The target was a FlgN family protein.

Target sequence: MIDRDKTIGVARVALKRLVRTLDAENKALVALDARHIGEFSAAKTESLLELHHIGISISAQTLPDDLRPLVDLARQKLDLNQWLLLMHLEAARAITATIMHAICDSESDGTYSRSILR

Starting minibinder: MSDKNKTPFEIIQDIADKIQRQQKTSESIGSSLFKNFKRSELKKAIKILLKKKAAGKLTPLEADSLDVVIEHYNSN

The predicted pose of the binder on its target:
């Protein structure tokens, strides 16, 4: 059955939507706004499932010339997204350690009752 | 071109794999922030960091941590 053109069209739409999601998340992360990571993660999960199905549907064809720049753009945005997420993960770990250290310093002052810390 | 010998399936799958890796990173961010602290512990940390701020002893990391912890404490 000839569904190749439809499958390529679906791939184009899915990749464009992924790029829009990544642009929005990357802008938020650059602005040091990590509040919506969960919402962006849900949107990326939808893209992941879509792309898995598209990958199965695309058989022995080469990618159309106009789709390849979109693939390259998505990769570029994903690489930036991964870098920004790793930086935010490191910041989250540093914040957690700072809070833990502050609590421990309070306990060492001798005026603070013993605390169960995890 | 890094895609020269890849099928369209492999190219799309590479993108999907990158997304999946980023999902794991996103989950780790969520699990690293504040889930293991009692509300009373967060309040104590805020008090200590505010005391350091008033004394002019707050490092840039501590200042960022204070802002984030206050926002979280007031939202929960």
């Amino acid at each position: 059955m000839i569904d190749r053109d439809k499958t390529i069209g679906v791939a184009r739409v899915a990749l464009k939507r992924l790029v829009r999601t990544l642009d929005a998340e990357n802008k938020a992360l650059v602005a040091l706004d990590a509040r919506h990571i969960g919402e962006f993660s849900a949107a990326k999960t939808e893209s992941l499932l879509e792309l898995h199905h598209i990958g199965i549907s695309i058989s022995a064809q080469t990618l159309p010339d106009d789709l390849r720049p979109l693939v390259d753009l998505a990769r570029q945005k994903l690489d930036l997204n991964q870098w920004l997420l790793l930086m935010h993960l490191e910041a989250a770990r540093a914040i957690t350690a700072t809070i833990m250290h502050a609590i421990c310093d309070s306990e060492s002052d001798g005026t603070y009752s013993r605390s169960i810390l995890r | 071109m890094s895609d020269k010998n890849k099928t369209p399936f492999e190219i799309i799958q590479d993108i999907a794999d990158k997304i999946q890796r980023q999902q794991k990173t996103s989950e780790s961010i969520g699990s690293s922030l504040f889930k293991n602290f009692k509300r009373s512990e967060l309040k104590k940390a805020i008090k200590i960091l505010l005391k350091k701020k008033a004394a002019g002893k707050l490092t840039p990391l501590e200042a960022d941590s204070l802002d984030v912890v206050i926002e979280h404490y007031n939202s929960n």

All structures and binding effects described here were computed; none came from measurements.

## Candidate 1: Ser28 and Glu62

With lysine in place of binder Ser28 and arginine in place of Glu62, predicted binding was essentially unaltered. Old and new side chains alike rested on target Leu89 and Thr98, respectively, which suggested that charge mattered little at either site. The starting design remained the parent.

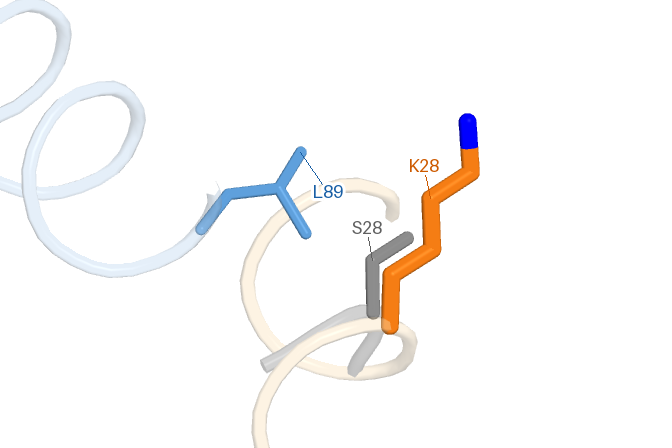
Lysine (orange) in place of binder Ser28 (gray), with target Leu89 (blue). Here and below, any dashes link polar atoms that lie close in one sampled model; the text counts only contacts that most of the models share.

## Candidate 2: Thr25 and Phe34

Predicted affinity with glycine in place of binder Thr25 and methionine in place of Phe34 was compromised. The threonine had hydrogen-bonded to target Gln82 and touched Leu85, Leu86 and Leu89, while the phenylalanine had covered target Ile95 and Ile99. Neither replacement held a lasting contact, and the binder shifted. Glycine may also have loosened the first helix. Both were discarded.

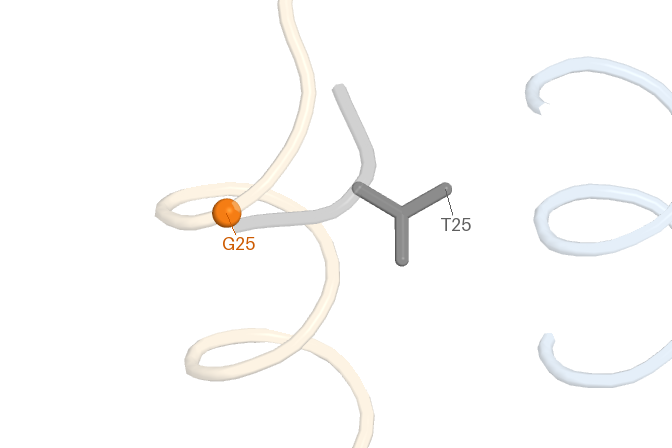
Glycine in place of binder Thr25, with the parent laid onto the new pose.

## Candidate 3: Arg21 and Ser28

The variant with glutamate in place of binder Arg21 and arginine in place of Ser28 was predicted to bind like the parent, which was retained. Position 21 only grazed target Gln82 in either form. Arg28 stayed on target Leu89, and its approach to the like-charged target Arg93 was apparently tolerated.

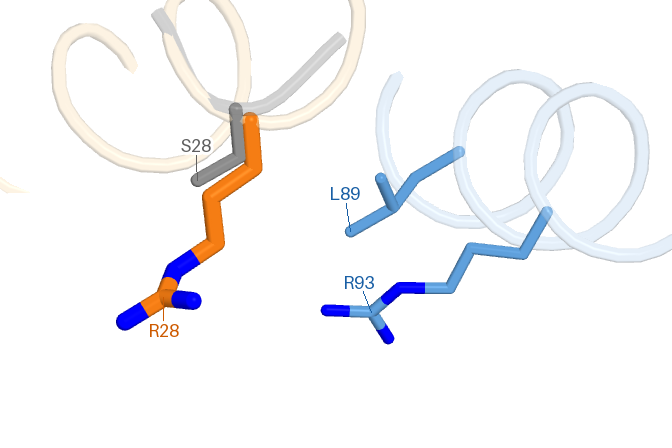
Arginine in place of binder Ser28, with target Leu89 and Arg93.

## Candidate 4: Ser26 and Asn36

With aspartate in place of binder Ser26 and glutamate in place of Asn36, predicted binding was reduced, and the parent stayed. The serine had brushed target Ile37, Ser41, Lys44 and Leu85; the asparagine had no steady partner. A carboxylate may have fitted poorly in the serine's partly nonpolar surroundings, but the variant could not be placed reliably enough to tell.

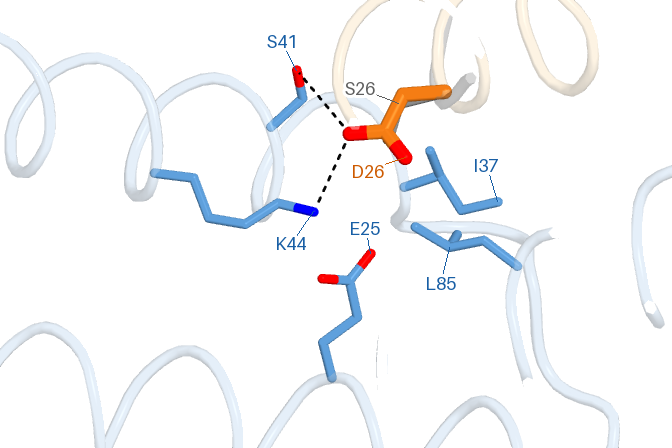
Aspartate in place of binder Ser26, with target Ile37, Ser41, Lys44 and Leu85.

## Candidate 5: Phe9 and Ala45

Computed affinity with isoleucine in place of binder Phe9 and tryptophan in place of Ala45 fell, so neither was kept. Phe9 had lain against target Gly55 and Ile56, and Ala45, on the second helix, against target Ile99. An indole might have crowded a space suited to a methyl group, though the variant's binding geometry was uncertain.

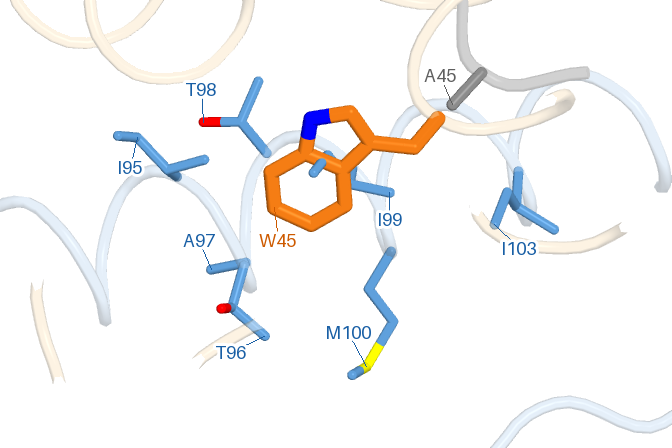
Tryptophan in place of binder Ala45, laid onto the parent's pose, with target Ile99 and its neighbors.

## Candidate 6: Gln13 and Ser65

The variant with arginine in place of binder Gln13 and aspartate in place of Ser65 behaved in the predictions as the parent's equal and was not adopted. Position 13 gave up only a glancing contact with target His52. On the third helix, Asp65 stayed against target Ile95 and exchanged packing with target Thr98 for a hydrogen bond, perhaps just repaying the cost of desolvating its charge.

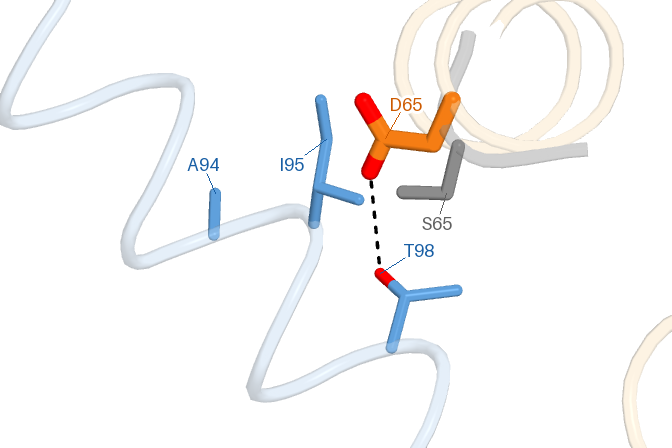
Aspartate in place of binder Ser65, with target Ala94, Ile95 and Thr98.

## Candidate 7: Ile12 and Ile19

With valine in place of binder Ile12 and glutamate in place of Ile19, predicted binding was greatly reduced. Ile12 had touched target Leu51 and Gly55, and Ile19 had nestled among target Leu18, Lys44, Leu48 and Leu78. No dependable arrangement emerged for the variant, which was dropped. Burying a charge among three leucines seemed the likelier cause, although neither substitution was tested alone.

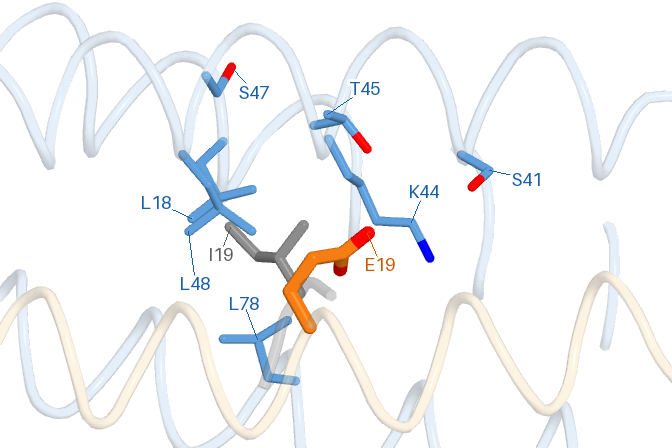
Glutamate in place of binder Ile19, with target Leu18, Lys44, Leu48 and Leu78.

## Candidate 8: Ile11 and Gln22

Modelled affinity with glutamate in place of binder Ile11 and phenylalanine in place of Gln22 was compromised. Position 11 traded nonpolar contact with target Leu63 and Val71 for a salt bridge to target Arg75. Phe22 reached target Gln82, Leu85 and Leu86 but could not reproduce glutamine's hydrogen bond to the backbone of target Leu78. The binder moved, and its Asp3 lost its salt bridges. The parent was kept.

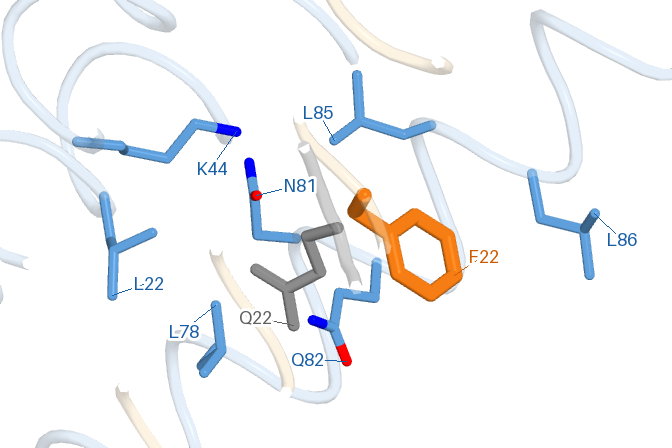
Phenylalanine in place of binder Gln22, with target Leu78, Gln82, Leu85 and Leu86.

## Candidate 9: Asp3 and Ile29

The variant with isoleucine in place of binder Asp3 and alanine in place of Ile29 was predicted to be a weaker binder and was set aside. The loop residue at position 3 lost salt bridges to target Arg68 and Arg75. Ile29 had fitted among target Ile37, Leu85, His88 and Leu89, whereas alanine scarcely reached the surface. Either loss could have contributed.

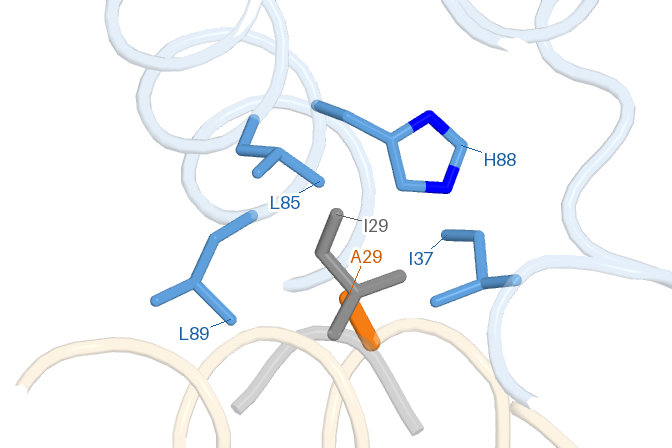
Alanine in place of binder Ile29, with target Ile37, Leu85, His88 and Leu89.

## Candidate 10: Phe9 and Ile12

With alanine in place of binder Phe9 and glutamine in place of Ile12, predicted binding was about the same, and the parent stood. Alanine gave up the ring's contacts with target Gly55 and Ile56. Gln12 stayed on target Leu51 and added a hydrogen bond to target His52. Either the ring was dispensable or the new contacts compensated for it.

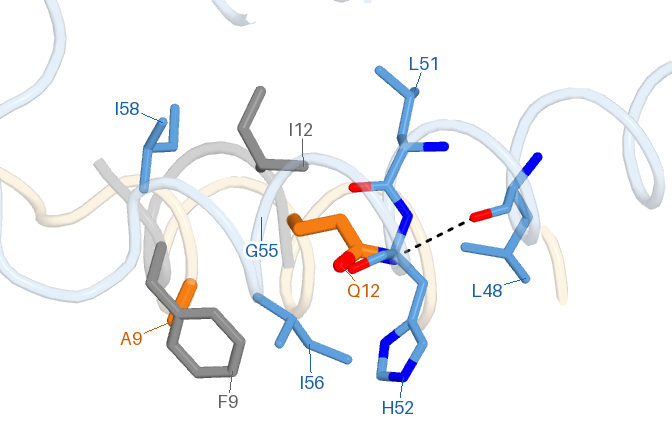
Glutamine in place of binder Ile12 and alanine in place of Phe9, with target Leu51, His52, Gly55 and Ile56.

## Candidate 11: Lys18 and Ile19

Expected affinity with arginine in place of binder Lys18 and leucine in place of Ile19 was unaltered, so neither was carried forward. Arginine preserved the contact with target Leu78 and the salt bridge to target Asp79, though it neared the positive target Arg75. Leucine occupied isoleucine's pocket and also touched target Ser47, consistent with a site that needed nonpolar bulk more than an exact shape.

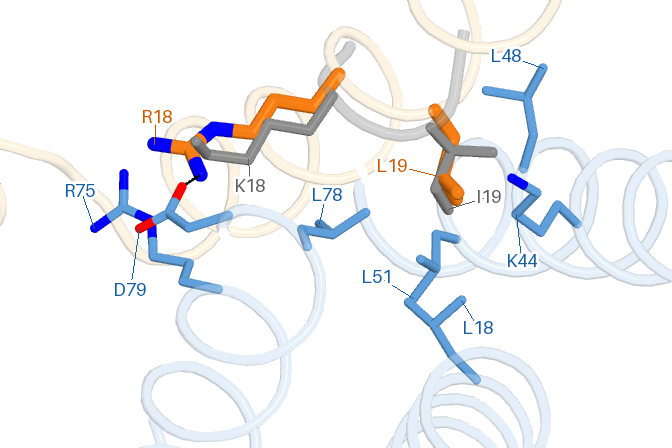
Leucine in place of binder Ile19 and arginine in place of Lys18, with target Leu18, Leu48, Arg75, Leu78 and Asp79.

## Candidate 12: Ile29 and Phe37

The variant with serine in place of binder Ile29 and tyrosine in place of Phe37 was modelled as a far weaker binder and was rejected. Phe37, in a loop, had covered target Thr96, Ile99, Met100 and Ile103. The variant's placement was too uncertain to yield contacts, but, as in candidate 9, a small residue at 29 probably left the patch around target Leu85 and Leu89 underfilled.

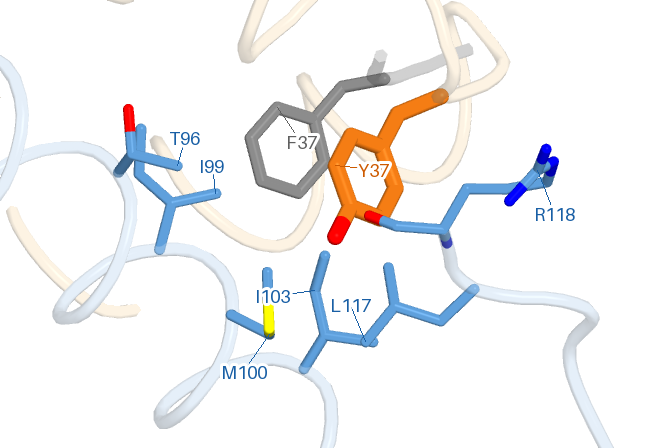
Tyrosine in place of binder Phe37, laid onto the parent's pose, with target Thr96, Ile99, Met100 and Ile103.

## Candidate 13: Gly30 and Phe37

With arginine in place of binder Gly30 and tyrosine in place of Phe37, predicted binding was enhanced, and this became the parent. Arg30 merely skimmed target Gly38, but replacing a glycine that had no steady contact may have stabilized the first helix. Tyr37 kept target Ile99 and Ile103. Binder Ser32 gained hydrogen bonds to target Thr96 and the backbone of Ala92, while binder Phe34 lost its packing. Credit could not be divided, but tyrosine's acceptability here pointed to serine as the problem in candidate 12.

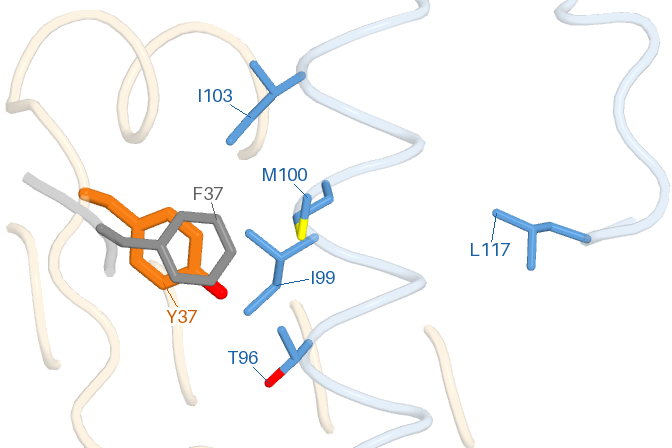
Tyrosine in place of binder Phe37, with target Thr96, Ile99, Met100 and Ile103.

## Candidate 14: Lys44 and Ile48

Predicted affinity with leucine in place of binder Lys44 and lysine in place of Ile48 matched that of the new parent, which stayed. Position 44 lost a salt bridge to target Glu107 but made a backbone hydrogen bond with target Ser106. Position 48 kept target Ala102 and swapped Ser106 for Asp105. This stretch of the second helix appeared forgiving.

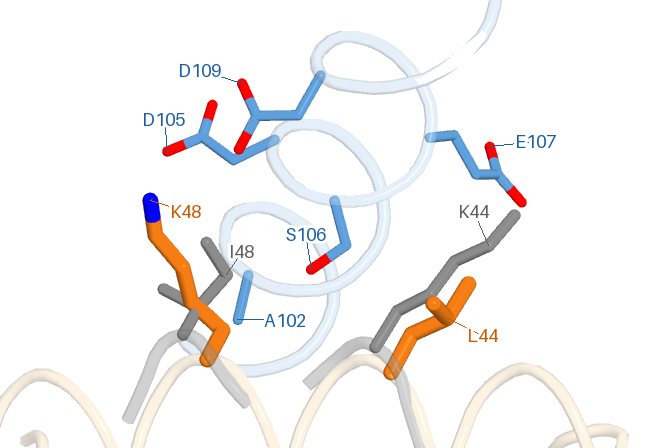
Lysine in place of binder Ile48 and leucine in place of Lys44, parent superposed, with target Ala102, Asp105, Ser106 and Glu107.

## Candidate 15: Leu61 and Glu71

The variant with phenylalanine in place of binder Leu61 and serine in place of Glu71 was predicted to be a much better binder and became the parent. On the third helix, Leu61 had touched target Ala94 and Ile95; the ring instead met target Leu32, Met87 and His88. Binder Leu42 and Ala45 gained contact with target Ile99, and binder Leu49 with target Ile95. Broader nonpolar packing plausibly explained the gain. Position 71 had no steady partner before or after, but removing its charge could also have helped.

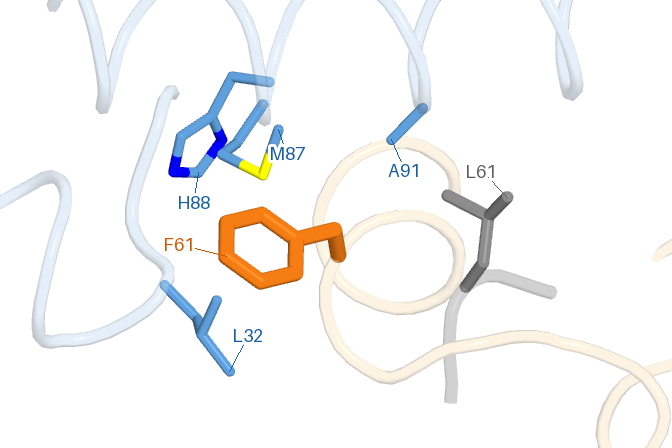
Phenylalanine in place of binder Leu61, parent superposed, with target Leu32, Met87, His88 and Ala91.

## Candidate 16: Lys18 and Gln22

With glutamate in place of binder Lys18 and threonine in place of Gln22, predicted binding was enhanced, and both were carried forward. Position 18 stayed on target Leu78 but switched its salt bridge from target Asp79 to Arg75, while binder Arg21 took over Asp79. Thr22 hydrogen-bonded to target Lys44 instead of the Leu78 backbone, still touching target Asn81 and Gln82. Pairing both target charges from one helix may have helped, as may the new hydrogen bond.

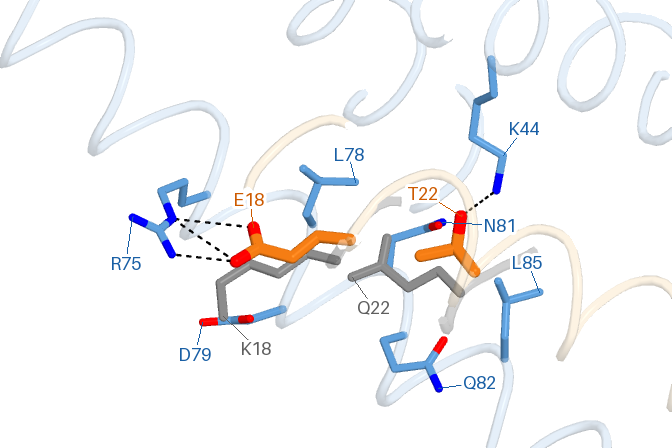
Threonine in place of binder Gln22 and glutamate in place of Lys18, with target Lys44, Arg75, Asp79 and Gln82.

## Candidate 17: Leu33 and Val69

Computed affinity with tyrosine in place of binder Leu33 and tryptophan in place of Val69 was severely compromised, and the parent was retained. Position 33 still touched target Ala92, while position 69 moved from target Ile95 to Thr96 and Ile99. These modest changes did not explain so large a loss; the two rings may have strained packing between the binder's helices.

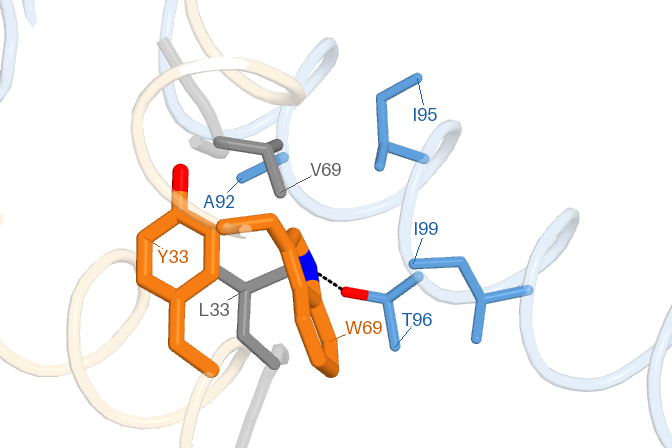
Tryptophan in place of binder Val69 and tyrosine in place of Leu33, parent superposed, with target Ala92, Ile95, Thr96 and Ile99.

## Candidate 18: Ile15 and Gln23

The variant with tyrosine in place of binder Ile15 and glutamate in place of Gln23 was predicted to bind less well and was not kept. Position 15 left target Val71 and Arg75 for Leu78 and a hydrogen bond to Asp79. Gln23 had hydrogen-bonded to target Ser41, Lys44 and Thr45. Glutamate kept a bond to Ser41 and paired with Lys44, but lost Thr45 and the Ser41 backbone and approached the negative target Glu25. The binder shifted, and the new polar contacts apparently did not cover the losses.

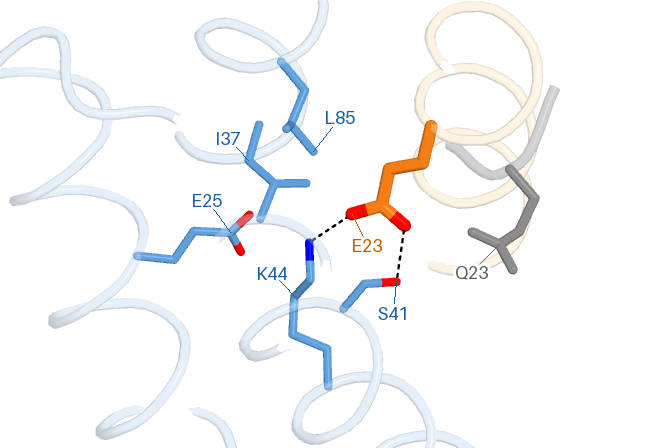
Glutamate in place of binder Gln23, parent superposed, with target Glu25, Ser41, Lys44 and Leu85.

## The resulting design

Candidate 16 was the best overall, with predicted binding far better than the starting design's. It carried Glu18, Thr22, Arg30, Tyr37, Phe61 and Ser71, and its interface was modelled with confidence.

Final sequence: MSDKNKTPFEIIQDIADEIQRTQKTSESIRSSLFKNYKRSELKKAIKILLKKKAAGKLTPFEADSLDVVISHYNSN

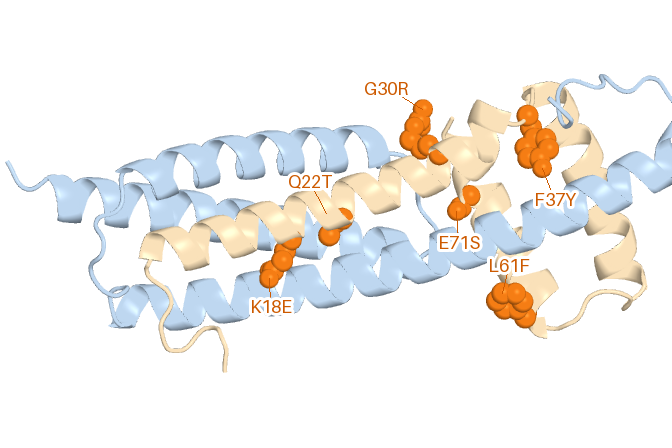
The final complex, with the target pale blue, the binder pale orange and the substituted side chains as orange spheres.

Along the binder's first helix, the predictions favored aliphatic side chains: isoleucine or leucine at 19, among target Leu18, Leu48 and Leu78, and isoleucine at 29, against target Leu85, His88 and Leu89, supported by binder Ile11 and Ile15. They favored complementary charges, with binder Glu18 facing target Arg75 and binder Arg21 facing target Asp79. Neutral hydrogen-bonding residues at binder positions 22, 23 and 25 suited target Ser41, Lys44, Thr45 and Gln82.

Beyond that helix, they favored aromatic rings at binder position 37, over target Ile99 and Met100, and at 61, which finally lay against target Glu90 and Ala94. Aliphatic residues at binder positions 45, 49 and 69 covered target Ile95 and Ile99.

Because substitutions came in pairs, each positional preference remained an inference. With that caution, the predictions argued against acids at binder positions 11, 19, 23 and 26, against shrinking 25 or 29, and against bulky rings at 15, 22, 33, 45 and 69.